The target was a phage gp6-like head-tail connector protein from Comamonadaceae, or possibly one domain of it. Its binding site combined a largely hydrophobic helical surface with neighbouring loops, and the binder was a nanobody.

Target sequence: MTIISIEEARHHLRVEPDYPAEQVLPYLEGAESLAQRYLNRRVFATQAELDVARQSMVASLQTAAEARDDALEAARQVADCVAREMLTKQAHAIYADAVAEQRRVARGMVIEPHVRNGILLILGHLDENRETVARGISVADLPMGAIYFLRPSRVDWGI

Starting nanobody: EVQLVESGGGLVQAGGSLRLSCAASGFTFPIIFSYWYRQAPGKEREWVAAISSSGSTLYADSVKGRFTISRDNSKNTVYLQMNSLKPEDTAVYYCNVDALRDDGLILDYWGQGTQVTVSS

Co-folded model of the target and the binder:
Amino acid sequence: MTIISIEEARHHLRVEPDYPAEQVLPYLEGAESLAQRYLNRRVFATQAELDVARQSMVASLQTAAEARDDALEAARQVADCVAREMLTKQAHAIYADAVAEQRRVARGMVIEPHVRNGILLILGHLDENRETVARGISVADLPMGAIYFLRPSRVDWGI
Amino acid sequence: EVQLVESGGGLVQAGGSLRLSCAASGFTFPIIFSYWYRQAPGKEREWVAAISSSGSTLYADSVKGRFTISRDNSKNTVYLQMNSLKPEDTAVYYCNVDALRDDGLILDYWGQGTQVTVSS
Repeated sequence: MTIISIEEARHHLRVEPDYPAEQVLPYLEGAESLAQRYLNRRVFATQAELDVARQSMVASLQTAAEARDDALEAARQVADCVAREMLTKQAHAIYADAVAEQRRVARGMVIEPHVRNGILLILGHLDENRETVARGISVADLPMGAIYFLRPSRVDWGI
Repeated sequence: EVQLVESGGGLVQAGGSLRLSCAASGFTFPIIFSYWYRQAPGKEREWVAAISSSGSTLYADSVKGRFTISRDNSKNTVYLQMNSLKPEDTAVYYCNVDALRDDGLILDYWGQGTQVTVSS
């Protein structure tokens, strides 16, 4: 589910209240994902949702570790040296991505007005640039107005 | 070693100009956003200007029209051109950058700061 209601997203885009959800939802989900990646944090609509996500972290990491170990064992069965090395690196990279995601959950937050504003600005940007969205969007492409709102809540993974 | 080194600070009369530089070295991940902050004695550090890797800029209201942030890709250096300086611009100015690590984490780095003093 989205952090920001689809009704609020429609209002921000200045579309009719019955504007098709499928025309909004992918951009809203994209905006929320980009904001969370910039923040280095997961954002939740409610405290209860944040608490549930934190309670699930250990299980999520255990599942990811098991998947990595299975992939490493499968890689050991590959005779070609180059292919074996590639599959080994892939298993570790996928696990590292899973760990990074759980770090965002650990440092998660309940949505605040400035984060809401940042997400809505990204939404407007993605809506105006639909061709760029089809090519893939990175945090580096975020509009500076959104960065202004999001940066105060960003956390650094540094020590 | 990753380093951000600010330079160009100093003493200047009100109405004067200074150009600050921030030279980045040792980065193994791309810098995607660069910022200038400042901190006057006894006050909180405040944001001044930002520039993206694509060249988009944003300014604090207190400096709009007087300050210009820019960058030189060939030198990996960010500049702050400060015109029409006022005594309230007196502060230590800090360079700050966001680097995008290949696992998707964003790391920020800070320079040591350069003093700007504007006399009346």

Numbering runs sequentially along each chain, without an antibody scheme. At the outset, the nanobody's CDR1 and CDR2 covered target A140, M144, I147 and Y148, several of its polar side chains converged on target R151, and CDR3 reached the target loop bearing R154, D156 and W157.

Every structure and binding outcome here was computed, not measured. Each round made swaps in the best design so far, the parent sequence.

## Round 1: S53T

Binder S53, in CDR2, had no stable contact with the target. The predicted effect of threonine was neutral, so the parent sequence stayed. T53 found no lasting partner either, which probably explains the indifference.

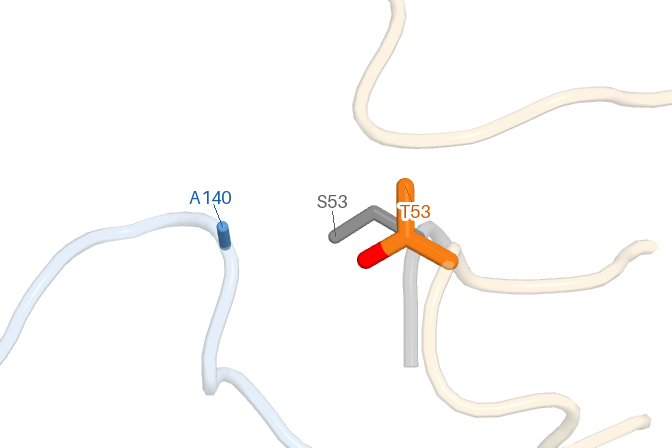
S53T near target A140, with the old side chain gray, the new one orange and target residues blue. Here and below, any dashes link polar atoms that lie close in one sampled model; the text goes by what most predictions agree on, which may be fewer bonds.

## Round 2: N96D and R101Y

In CDR3, N96 hydrogen-bonded to target R151, while R101 made no consistent contact. The pair was predicted to diminish binding and was dropped. Aspartate beside arginine might look attractive, but no reliable pose emerged to explain the result.

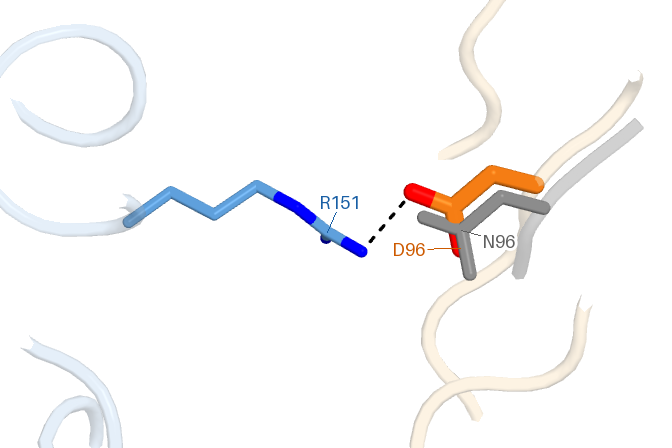
N96D beside target R151.

## Round 3: Y35F and D108T

Binder Y35, in CDR1, lay against target I147 and R151 and hydrogen-bonded to Y38 and R151. In CDR3, D108 formed a salt bridge with target R151 but sat near the negatively charged D156.

The predicted effect was positive, and both swaps entered the parent sequence. F35 kept the packing without the hydroxyl. T108 hydrogen-bonded to target R154 and, through its backbone, to D156. Binder D98 also settled against target Y38, while I106 lost a backbone bond to target N40. Relief of charge repulsion plausibly helped, though neither swap was tested alone.

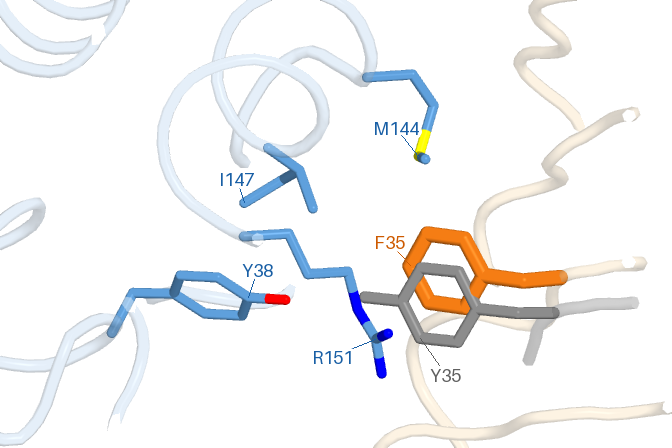
Y35F among target Y38, M144, I147 and R151.

## Round 4: L105S and I106Y

In CDR3, L105 rested on target W157, and I106 on Y38, V139 and R154. These swaps were predicted to diminish binding sharply and were discarded.

S105 merely grazed target N40. Y106 gained a hydrogen bond to the target's V139 backbone, but binder F33 lost its packing on V139 and A140. The bulkier tyrosine may have disturbed its neighbours, although the serine could share the blame.

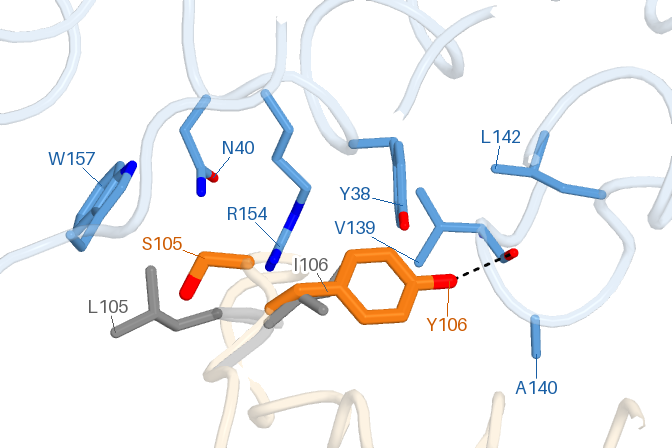
I106Y and L105S with target Y38, N40, V139, R154 and W157.

## Round 5: D98S

Binder D98, in CDR3, formed a salt bridge with target R151 and both touched and hydrogen-bonded to Y38. Serine had a strongly negative predicted effect, so D98 stayed. The variant could not be placed confidently, and a short, neutral side chain presumably could not serve both partners.

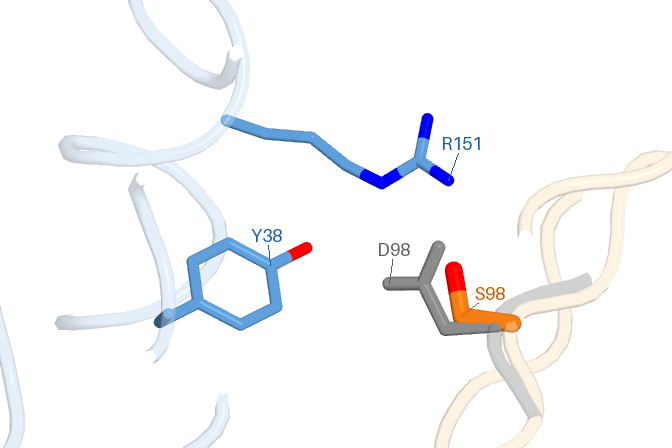
D98S laid onto the parent's pose, beside target Y38 and R151.

## Round 6: S53D and L107V

Binder S53 only brushed target A140, and L107, in CDR3, only brushed R154 and D156. The predicted effect was negative, leaving the parent sequence unchanged. D53 had no stable partner and V107 kept the same faint contacts, so the interface offered little explanation.

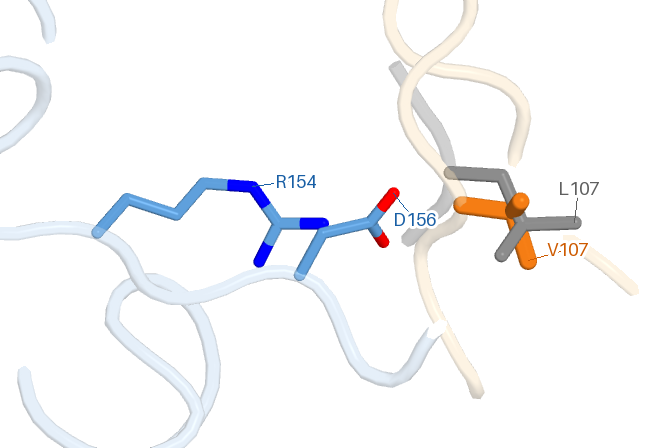
L107V near target R154 and D156.

## Round 7: I32V and S53D

In CDR1, I32 packed against target A140, the residue that binder S53 skimmed. The predicted effect was strongly negative, and neither swap was kept. No dependable pose resulted. Trimming I32 may have uncovered A140, but the added charge could also have contributed.

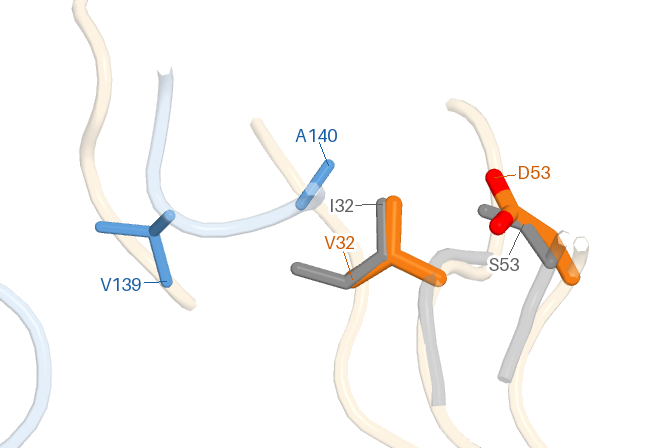
I32V and S53D near target V139 and A140.

## Round 8: N96S and L105F

Binder N96 hydrogen-bonded to target R151, and L105 leaned on W157. Together the swaps were predicted to diminish binding and were set aside. The nanobody adopted a different pose, in which S96 still bonded to R151 but F105 had no lasting contact. Losing W157 may have mattered, though the shift blurred the cause.

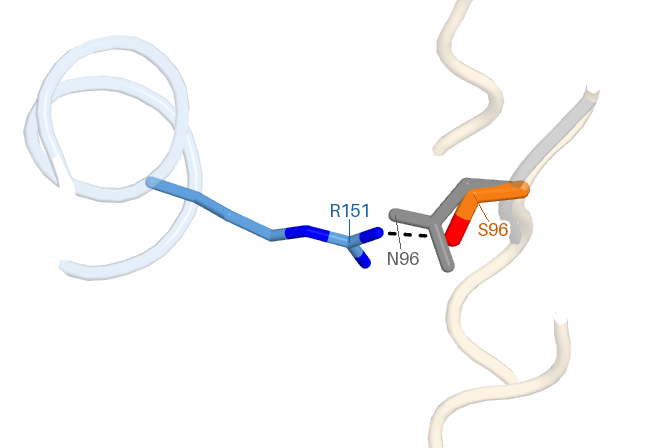
N96S beside target R151, with the old binder laid onto the new pose.

## Round 9: L58I and T108W

In CDR2, L58 spanned target M144 and Y148, while binder T108 bonded to R154 and D156. A large negative effect was predicted, and the parent sequence stood.

I58 reached only M144, and W108 lay against R154 without either hydrogen bond. Isoleucine branches closer to the backbone than leucine, and tryptophan lacks threonine's hydroxyl, so both may have fitted less well.

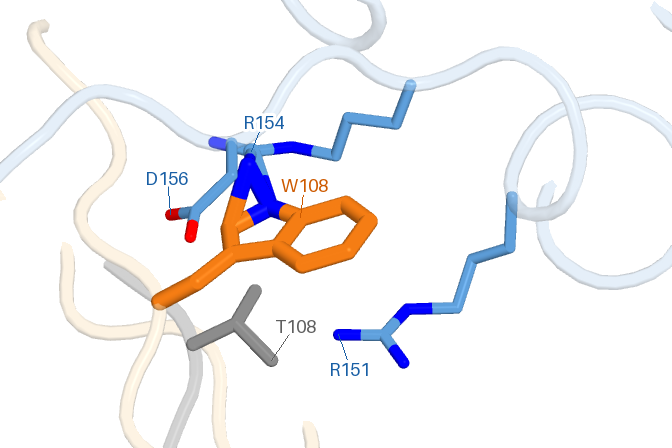
T108W among target R151, R154 and D156.

## Round 10: F35W and G104R

Binder F35 sat on target I147 and R151, and the backbone of G104, in CDR3, bonded to target R37. This combination was predicted to diminish binding and was not retained.

W35 added contact with target M144, and R104 traded the backbone bond for a salt bridge with target D97. However, binder F33 lost target A140, and framework Y37 lost its bond to R151. The larger side chains perhaps displaced established contacts.

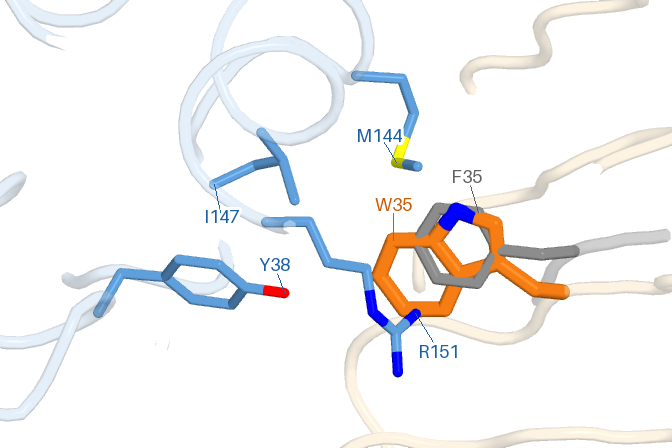
F35W among target Y38, M144, I147 and R151.

## Round 11: L58S and I106E

Binder L58 covered target M144 and Y148, and I106 covered Y38, V139 and R154. The swaps were predicted to diminish binding greatly, and both were dropped. There was no trustworthy pose, but a small polar residue and a charged one probably made poor partners for these mostly hydrophobic surfaces.

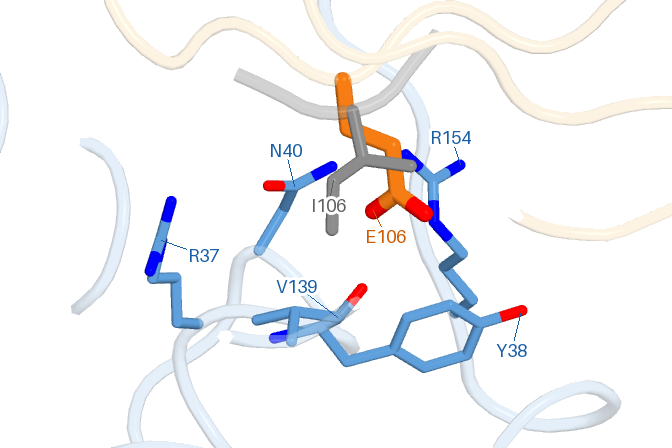
I106E laid onto the parent's pose, near target Y38, V139 and R154.

## Round 12: L100Y

In CDR3, L100 made only glancing contact with target R37. Tyrosine left predicted binding about the same, so leucine remained. Y100 did hydrogen-bond to the target's V139 backbone, but that bond apparently brought little net benefit.

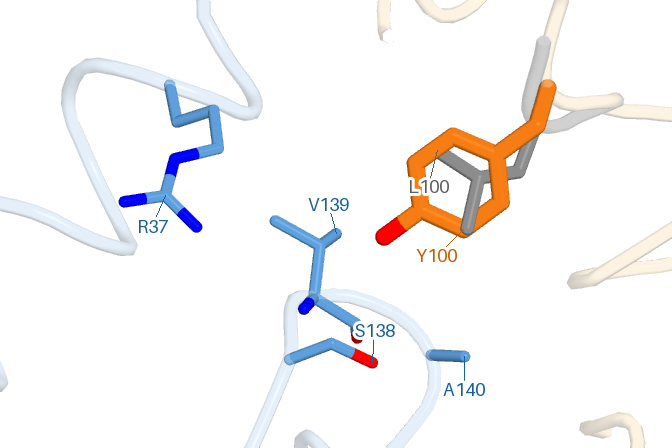
L100Y near target R37, S138, V139 and A140.

## Round 13: L105A and L107D

Binder L105 packed against target W157, while L107 skirted R154 and D156. Here the predicted effect was negative, and the parent sequence held. A105 lost W157, D107 only grazed R154, and binder D98 stopped packing against target Y38, although I32 gained V139. The lost packing, or an acid near target D156, could have been responsible.

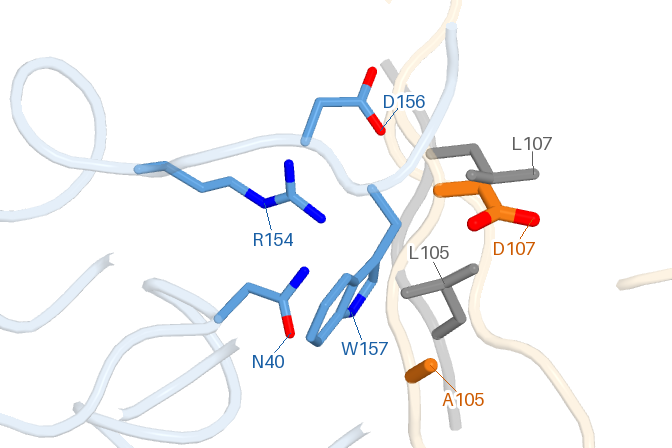
L107D and L105A with target N40, R154, D156 and W157.

## Round 14: L58H

Binder L58 still lay across target M144 and Y148. Histidine was predicted to boost binding and joined the parent sequence.

H58 kept both contacts and added target G145, while framework W47 gained packing on target M144, I147 and R151. The flat ring probably fitted closely over the glycine, letting this face of the nanobody settle in.

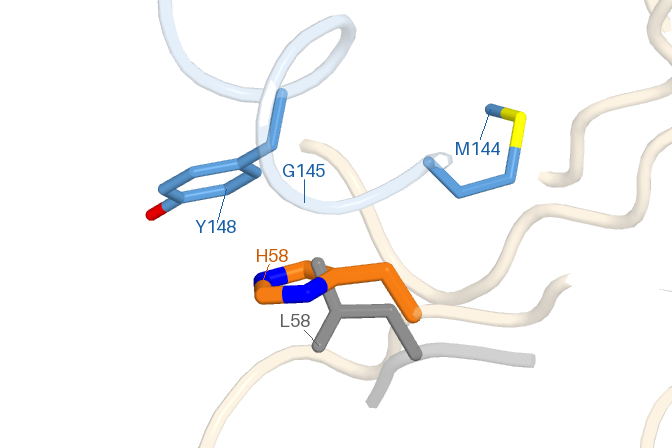
L58H against target M144, G145 and Y148.

## Round 15: I106V and T108D

Binder I106 contacted target Y38, V139 and R154, and T108 bonded to R154 and D156. The pair had a negative predicted effect and went no further.

V106 kept its packing partners. D108 formed salt bridges with target R151 and R154, but again put negative charge beside D156. Meanwhile, binder S56 lost its bond to the target's M144 backbone, and H58 lost G145. Repulsion and a loosened CDR2 may have outweighed the new bridges.

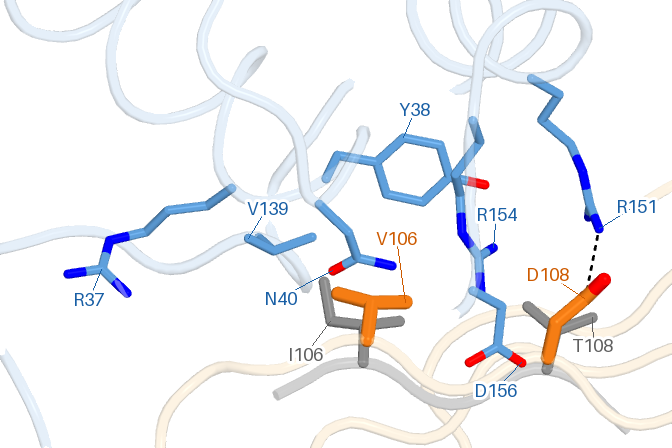
I106V and T108D with target Y38, V139, R151, R154 and D156.

## Round 16: F33L

In CDR1, F33 nestled among target Y38, V139, A140, M144 and I147. Leucine was predicted to diminish binding severely, so F33 stayed. No convincing pose was found. Hydrophobicity alone seemed insufficient, and this hollow probably needed the breadth of the aromatic ring.

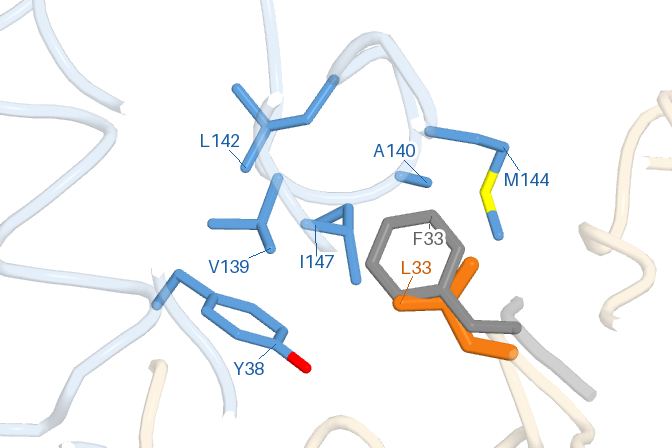
F33L among target Y38, V139, A140, M144 and I147.

## Round 17: L105S and L107P

Binder L105 rested on target W157, and L107 lightly touched R154, D156 and G158. The predicted effect was positive, and both swaps were kept.

S105 held on to W157, unlike in round 4, and P107 made only light contacts. Binder I106 gained packing on target W157 while giving it up on R154. Proline may have stiffened CDR3 in a useful shape, though its contribution was not isolated.

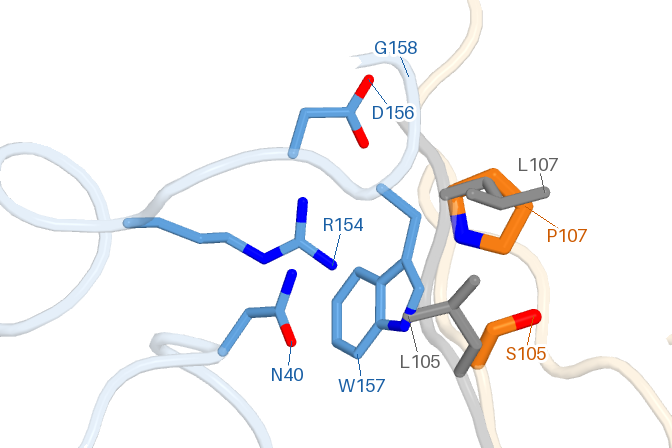
L107P and L105S with target R154, D156, W157 and G158.

## The final design

The best design carried Y35F, L58H, L105S, L107P and D108T, which together were predicted to boost binding greatly over the start.

Final sequence: EVQLVESGGGLVQAGGSLRLSCAASGFTFPIIFSFWYRQAPGKEREWVAAISSSGSTHYADSVKGRFTISRDNSKNTVYLQMNSLKPEDTAVYYCNVDALRDDGSIPTYWGQGTQVTVSS

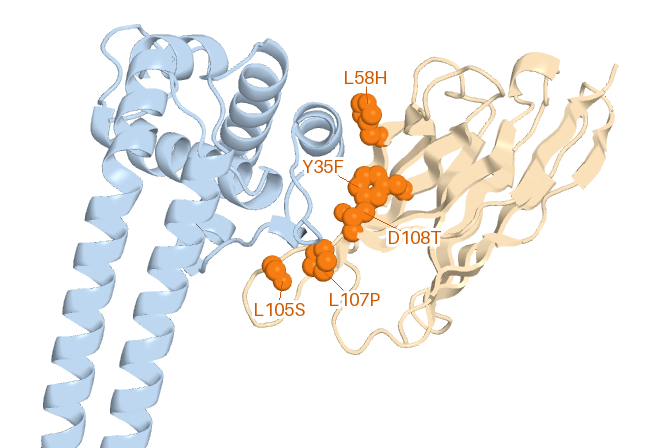
The final complex, with the target pale blue, the binder pale orange and side chains that differ from the start as orange spheres.

## What this target wanted

On the hydrophobic surface, the predictions favored flat rings of the appropriate size: binder F33 between target Y38 and M144, F35 on I147, and H58 and W47 around Y148. At target R151, they favored an acidic binder D98, supported by hydrogen bonds from binder Y37 and N96. Along the target loop, they favored a small, neutral hydrogen-bonding residue at binder position 108, an aliphatic I106, and a CDR3 that stayed against target W157.

The clearest swaps to avoid were F33L and D98S, each tested alone. Paired swaps also argued, less directly, against acids near target D156, extra bulk at binder positions 35, 106 and 108, and losing touch with target Y148. Throughout, the predictions favored a well-seated interface over simply adding hydrogen bonds or salt bridges.